# Designing a minibinder for a thioredoxin family protein

The target is a thioredoxin family protein from the Bacteroidota/Chlorobiota group, possibly a single domain of it: MDVLIIATKDCSHRPILEKKMKEMDVEYTVKYVEDDPETMRKYQIRNSPNLVVNEELVFSPSPDRSLPSDEELKNFINRED

The starting binder has 91 residues: SIDVRKIVLEKADEVGLSKEDAEELADMIVKMLEKATGGGEVEDLSDEQLDKIRNMFINYAEEDMIDPEVGKKMKKVIIEVFKIIKKLKNQ

A model of the two together, with the target as the first chain:
């Protein structure tokens, strides 16, 4: 299972998302928008933070939610059997 | 009735927001207003409800968009759109 966070370096929400991954004992990598234009193009990244699980973009922010809920995170991480 | 999508697209064009960004912003604003009205009319929302929704979109444009130029243009559009909506609903 590959978990990737895509965010800006200044993103205030990225550290919160990382804390949630650590609390769930989930291994993850971070790629920064500023350093990785190929990743931005691949997933058509326009905002921050984003969550990619097994190369599928499962979360991007919207005006009514900046981060996924804990229940959503569990579903994204555990939906594979 | 108030044609919110048309207002968003017109203001987005005035500030030079791309067609793709303008359509995305319009979709999000229309969807949020539909949710707030429960399928009713935008004219039924109070000024306070409109201000709350406007502020949610301003925060998104300022904090979550990675291209600061797109964020600035979106913020301008959001401010003008909600000003026009409030003016029209009070006529």
């Amino acid at each position: 299972m590959d978990v990737l966070i895509i965010a800006t370096k200044d993103c205030s929400h990225r550290p919160i998302l990382e804390k949630k991954m650590k609390e769930m004992d989930v291994e993850y990598t971070v790629k920064y928008v500023e350093d990785d234009p190929e990743t931005m193009r691949k997933y058509q990244i326009r905002n921050s933070p984003n969550l990619v699980v097994n190369e599928e973009l499962v979360f991007s922010p919207s005006p009514d939610r900046s981060l996924p809920s804990d229940e959503e995170l569990k579903n994204f991480i555990n939906r594979e059997d | 009735s108030i044609d919110v999508r048309k207002i968003v697209l017109e203001k987005a064009d005035e500030v030079g927001l791309s067609k793709e960004d303008a359509e995305e912003l319009a979709d999000m604003i229309v969807k949020m207003l539909e949710k707030a009205t429960g399928g009713g009319e935008v004219e039924d929302l109070s000024d306070e409800q409109l201000d709350k929704i406007r502020n949610m979109f301003i925060n998104y444009a300022e904090e979550d968009m990675i291209d600061p130029e797109v964020g600035k243009k979106m913020k301008k559009v959001i401010i003008e759109v909600f000003k026009i909506i409030k003016k029209l609903k009070n006529q």

The site on the target centres on two stretches, R46 to P49 and P61 to S66, with T8, D10, S12, H13 and V33 nearby. Most of it is loop. All structures and binding outcomes here are computer predictions, not measurements.

## 1. What does Y60->L do in the binder's third helix?

It is expected to hurt badly. The tyrosine hydrogen-bonds to target N47 and rests against target S62 and P63. Leucine has neither ring nor hydroxyl, and with it the binder cannot be placed reliably.

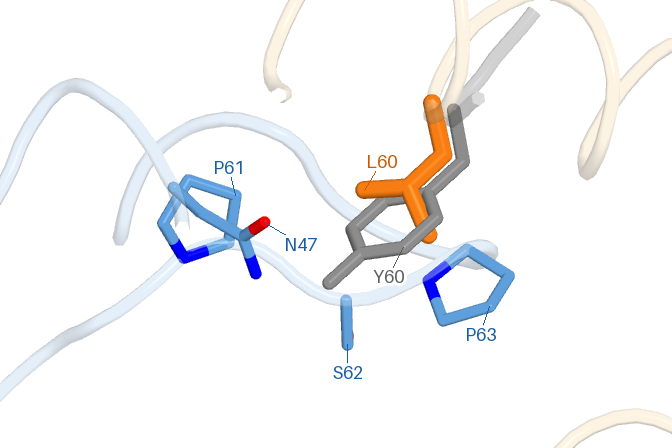
Y60->L near target N47 and P61 to P63, with the old side chain gray, the new one orange and target residues blue. Here and below, any dashes link polar atoms that lie close in one sampled model; the text follows the consensus of the predictions, so the two can differ.

## 2. How does D64->W fare, further along that helix?

This change is expected to hurt. Binder D64 lies against target P61 and forms a backbone-to-backbone hydrogen bond with target S48. Tryptophan leaves the binding position uncertain, perhaps because it is too bulky so near the target's main chain.

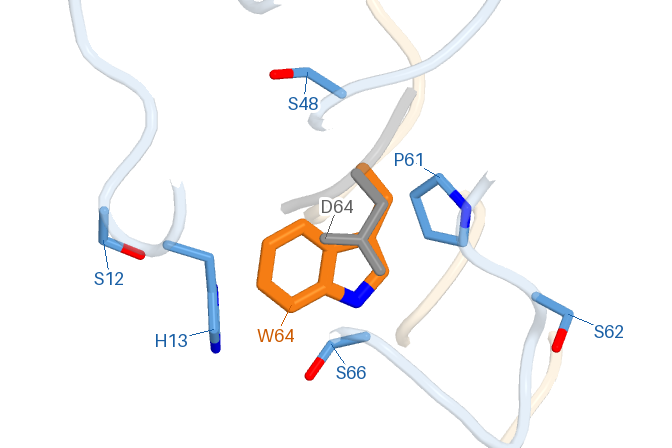
D64->W among target S12, H13, S48, P61, S62 and S66.

## 3. What comes of Y60->M?

Methionine is expected to hurt severely, and no dependable complex emerges. It is flexible and hydrophobic, but cannot reproduce tyrosine's hydrogen bond to target N47 or its flat face against target P63.

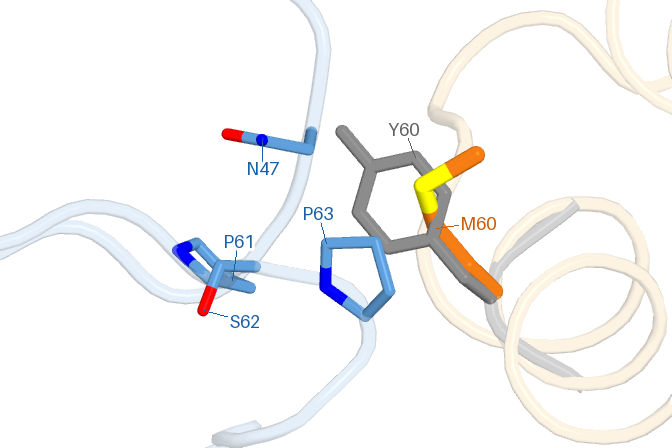
Y60->M beside target N47, P61, S62 and P63.

## 4. What happens with M28->Y/D64->Y?

Together they are expected to hurt. Binder M28, in the second helix, normally touches target P63, while binder D64 meets target S48 and P61. With tyrosine at both positions the docking is uncertain, and neither change can be singled out.

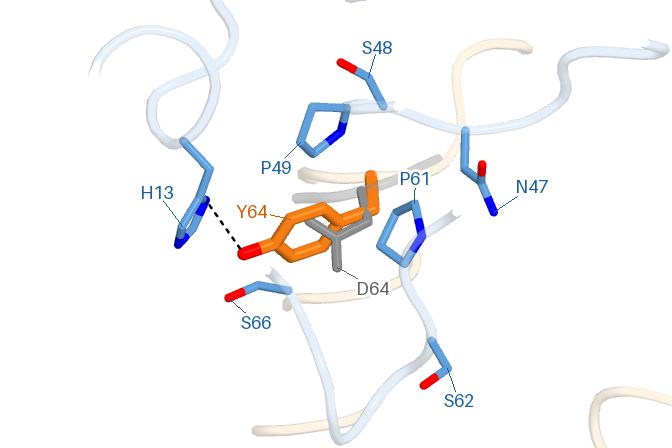
D64->Y with target H13, N47, S48, P49, P61, S62 and S66.

## 5. What does P68->K do in the binder's fourth helix?

It is expected to help, and this design becomes the running best. Neither residue keeps a steady contact with the target here, so the contacts do not explain the gain. Lysine may add a favorable long-range charge or free the local backbone.

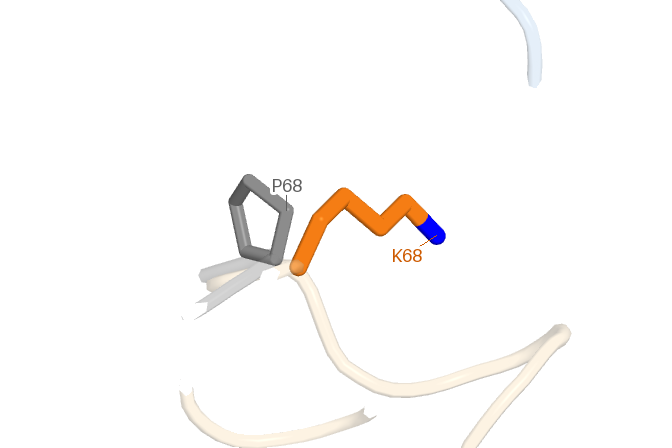
P68->K, with no target residue close enough to draw.

## 6. How does K35->Q/I66->G turn out?

The pair is expected to hurt a great deal. Binder K35, in the second helix, trades its salt bridge with target D64 for a faint touch. Glycine, in the loop after the third helix, keeps the backbone hydrogen bond to target R46 but loses isoleucine's packing against target T8, V33, M40 and I45 to N47.

New links, from binder D64 to target H13 and binder K68 to target D10, do not compensate. Either the lost charge or a looser loop could be responsible.

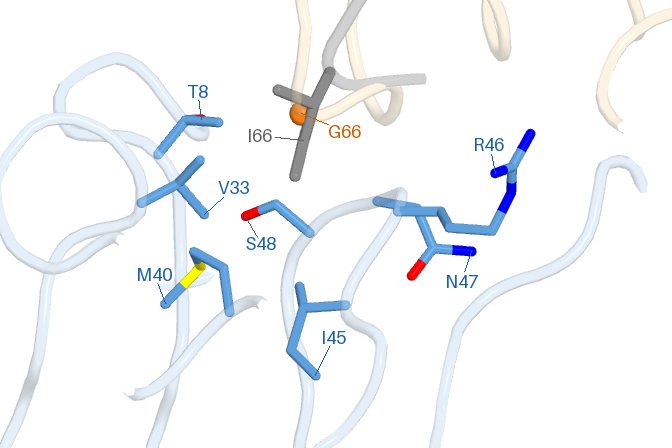
I66->G near target T8, V33, M40 and I45 to S48.

## 7. What is the effect of F57->L in the third helix?

Leucine is expected to help, and it joins K68 in the running best. Both side chains sit against target P63, and the only contact change is that binder I66 leaves target T8. The smaller side chain may fit more comfortably, though the contacts give no clear reason.

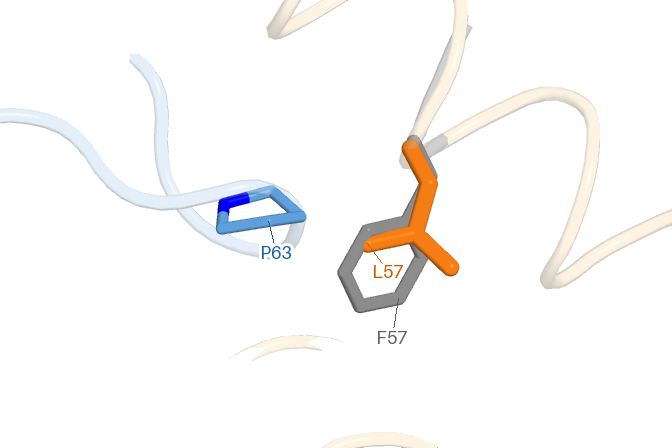
F57->L next to target P63.

## 8. What about D21->Y in the second helix?

The swap is expected to hurt. Aspartate forms a salt bridge with target R46, whereas tyrosine merely leans on it. Binder E20 picks up a bridge to that arginine, but binder M32 loses touch with target D64. A bulky ring probably suits this polar spot poorly.

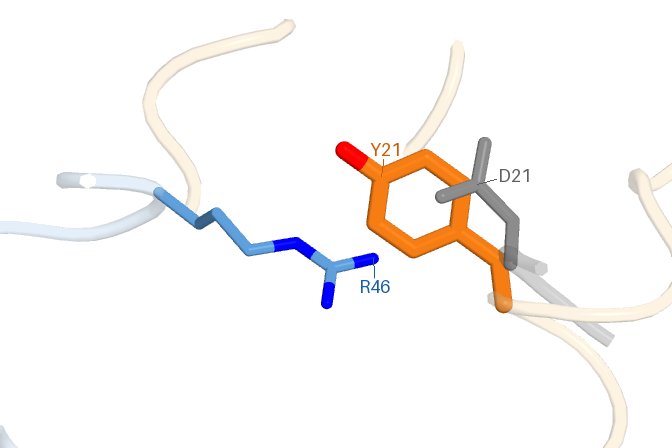
D21->Y next to target R46.

## 9. Where does I66->D lead?

It is expected to make little difference, so the running best keeps isoleucine. Aspartate gives up packing against target V33, M40 and I45 but retains the backbone bond to target R46. It also touches target T8 and hydrogen-bonds to target N47 and S48. These polar contacts seem to offset the hydrophobic ones lost.

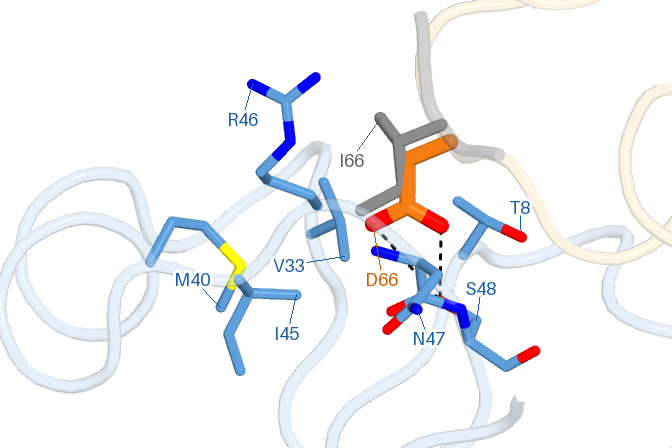
I66->D among target T8, V33, M40 and I45 to S48.

## 10. How does L57->A/M65->H fare?

This design is expected to hurt heavily and yields no trustworthy arrangement of the two proteins. Alanine removes most of the side chain that meets target P63. Histidine replaces a loop methionine that only grazes target R46 and N47. Either change could account for the loss.

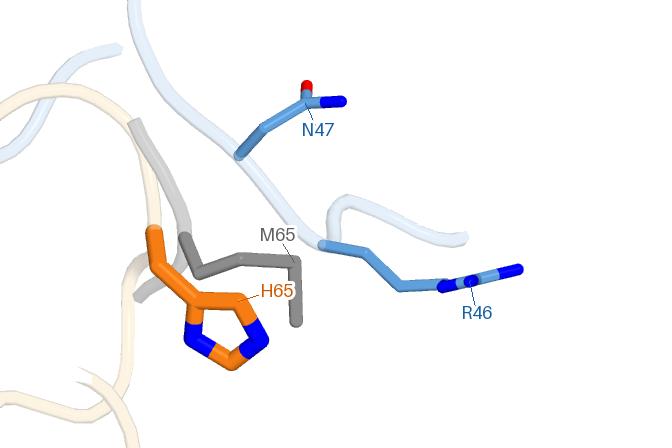
M65->H near target R46 and N47.

## 11. What does M65->S do alone?

Serine is expected to hurt. It brushes target T8 in place of R46 and N47, and neighboring binder I66 loses its backbone bond to target R46. Binder E63 and D64 gain hydrogen bonds to target S12 and H13 respectively, without making up the difference. Methionine may help hold the loop in shape.

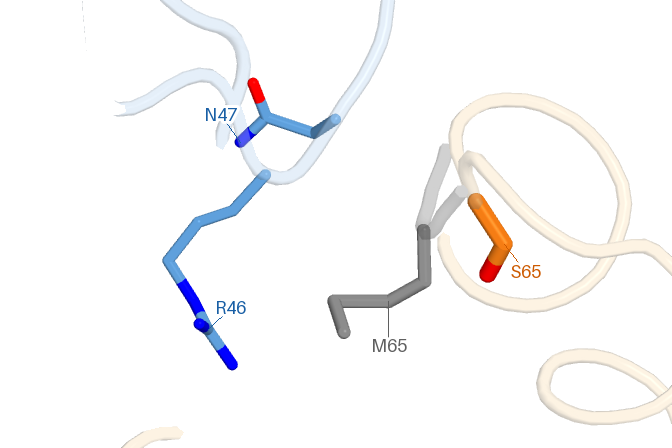
M65->S near target R46 and N47.

## 12. What follows from Y60->V?

Valine is expected to hurt greatly, leaving the binder without a reliable position. It is too short to replace tyrosine along target P61 to P63 and cannot bond to target N47 through its side chain. As with leucine and methionine, hydrophobicity alone seems insufficient.

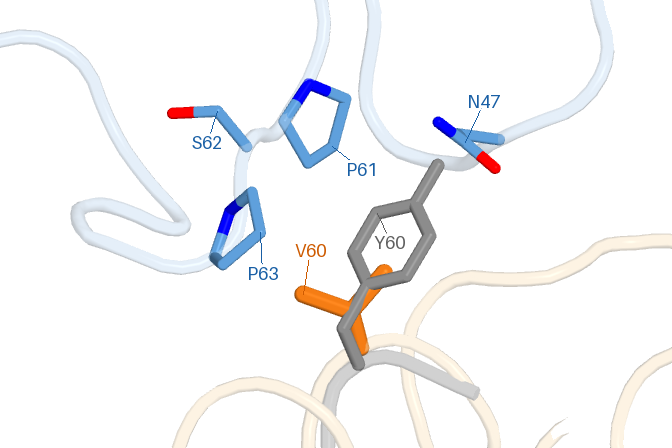
Y60->V beside target N47, P61, S62 and P63.

## 13. What results from M32->A/L57->F?

The combination is expected to hurt. In the second helix, alanine loses methionine's contacts with target P63 and D64. Phenylalanine still meets target P63, and binder I66 regains target T8. Because this also undoes the change from design 7, the loss cannot be assigned to alanine.

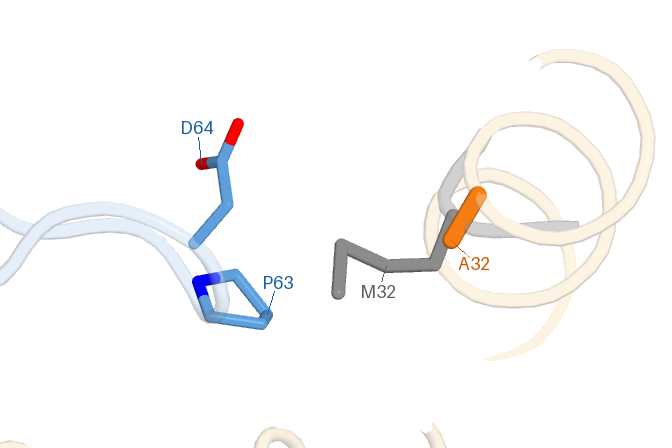
M32->A near target P63 and D64.

## 14. How does D64->Y behave by itself?

On its own it is expected to hurt. Tyrosine keeps the contact with target P61 and the backbone bond to S48, adds a hydrogen bond to target H13 and reaches target S66. However, binder Y60 loses contact with target P61, suggesting that the large ring crowds an important neighbor.

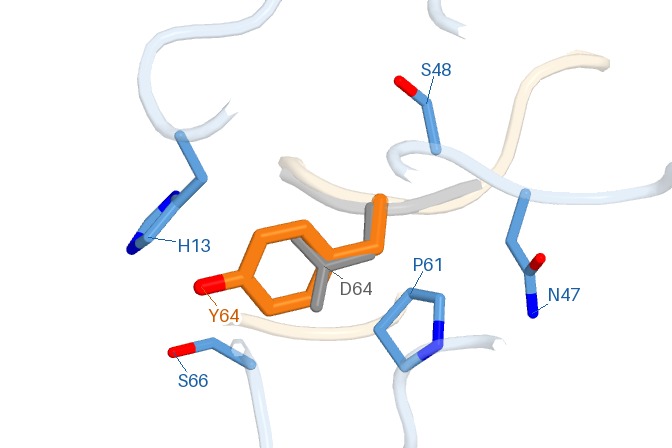
D64->Y among target H13, N47, S48, P61 and S66.

## 15. What happens with D21->N?

Essentially no change is expected, and the running best retains aspartate. The salt bridge to target R46 becomes a hydrogen bond. Taken with the tyrosine result, this suggests that a small polar side chain matters more here than the charge itself.

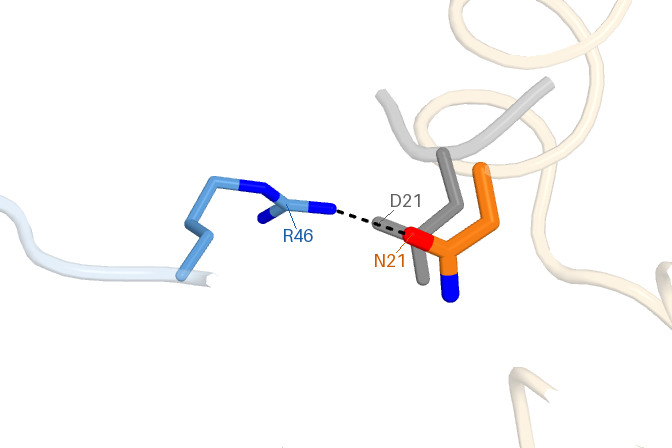
D21->N next to target R46.

## 16. What does D64->H/I66->A do?

These changes are expected to help, and both enter the running best. Histidine keeps the backbone bond to target S48 and the contact with P61. It adds packing against target H13 and S66, plus hydrogen bonds to S66 and the S48 backbone. Alanine lets go of target V33, M40 and I45 but still touches R46 and N47 and keeps the backbone bond to R46. Binder K68 gains a salt bridge with target D10.

A compact polar ring may fit where larger rings do not, but neither change is tested alone, so the credit is shared.

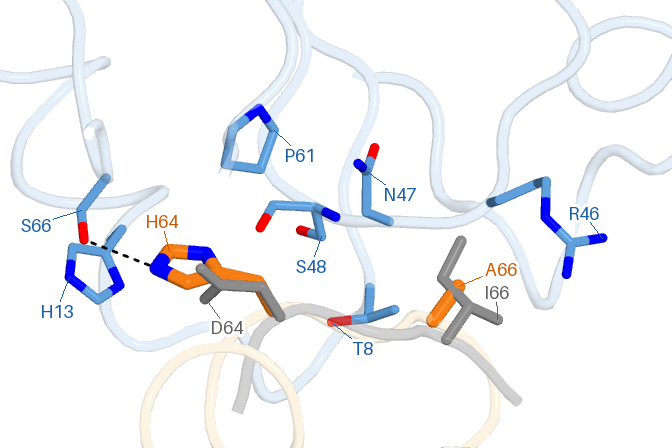
D64->H/I66->A with target T8, H13, R46 to S48, P61 and S66.

## 17. How does M32->H/Y60->L turn out?

It is expected to hurt sharply, and the binder shifts. Histidine only skims target P63, and leucine abandons tyrosine's partners for a light touch on target H13. Binder K35 and M56 lose target D64, and binder L57 loses target P63, while binder E63 and H64 find target T8, D10 and C11. Design 1 suggests that losing tyrosine could be enough to cause the drop.

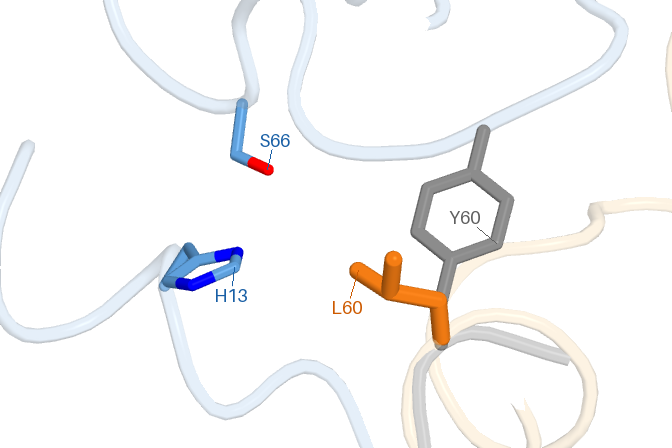
Y60->L near target H13 and S66, with the old binder laid onto the new pose.

## 18. What comes of E20->Q in the second helix?

The change is expected to be about neutral and is not kept. Glutamine still lies against target R46 but forms no salt bridge. Acidic D21 and E24 remain nearby on the binder, which may make this charge dispensable.

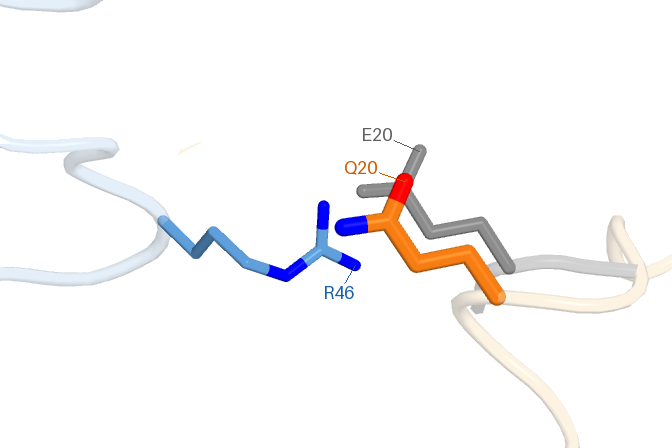
E20->Q next to target R46.

## 19. What does E63->P do in the third helix?

Proline is expected to hurt by a wide margin. Glutamate's hydrogen bond to target S12 disappears, with no lasting contact in its place. Proline also lacks a backbone NH and may distort the helix that carries binder Y60 and H64.

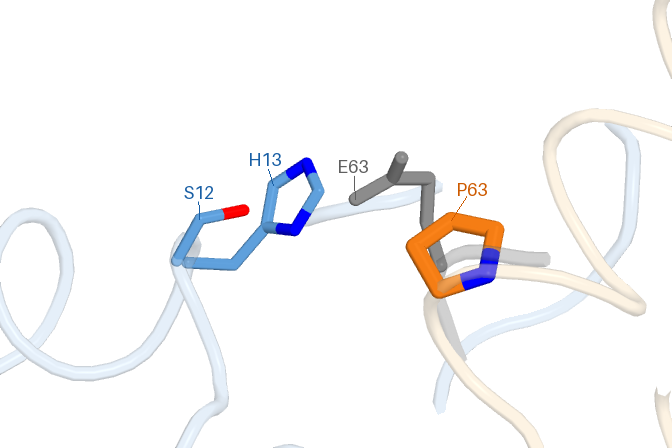
E63->P near target S12 and H13.

## What does this target want from a binder?

The best design overall is design 16, which carries F57->L/D64->H/I66->A/P68->K. It is predicted to bind far better than the start, with a confidently modelled interface.

Its sequence is: SIDVRKIVLEKADEVGLSKEDAEELADMIVKMLEKATGGGEVEDLSDEQLDKIRNMLINYAEEHMADKEVGKKMKKVIIEVFKIIKKLKNQ

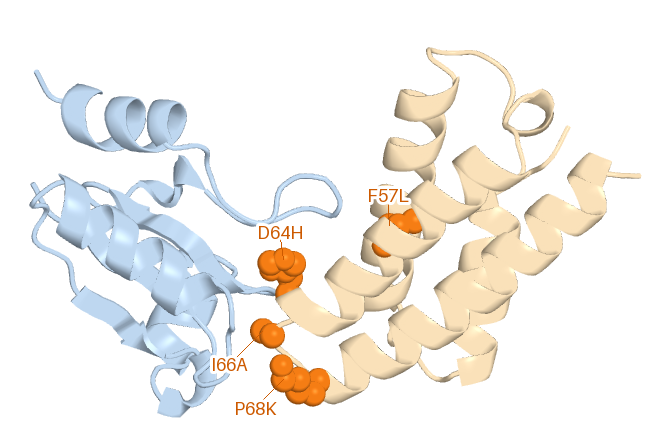
The final complex, with the target pale blue, the binder pale orange and side chains that differ from the start as orange spheres.

The predictions favor tyrosine at binder position 60 above all, bonding to target N47 and covering target P61 to P63. Hydrophobic M28, M32 and L57 surround target P63, with leucine preferred to phenylalanine at 57. Binder positions 64 and 66 make backbone bonds to target S48 and R46. Histidine with alanine is the best pairing tried there, and 66 does not appear to need a large hydrophobic side chain.

Polar contacts complete the modelled interface. Binder E20, D21 and E24 gather around target R46, although either of the first two can become an amide. Binder K35 pairs with target D64, binder K68 with target D10, and binder E63 with target S12.

The predictions argue against aliphatic replacements for binder Y60, tryptophan or tyrosine at 64, tyrosine at 21, serine at 65 and proline at 63. Glycine at 66, alanine at 57 and changes to M28, M32 or K35 call for caution, though each fares poorly only in a pair and is never tested alone.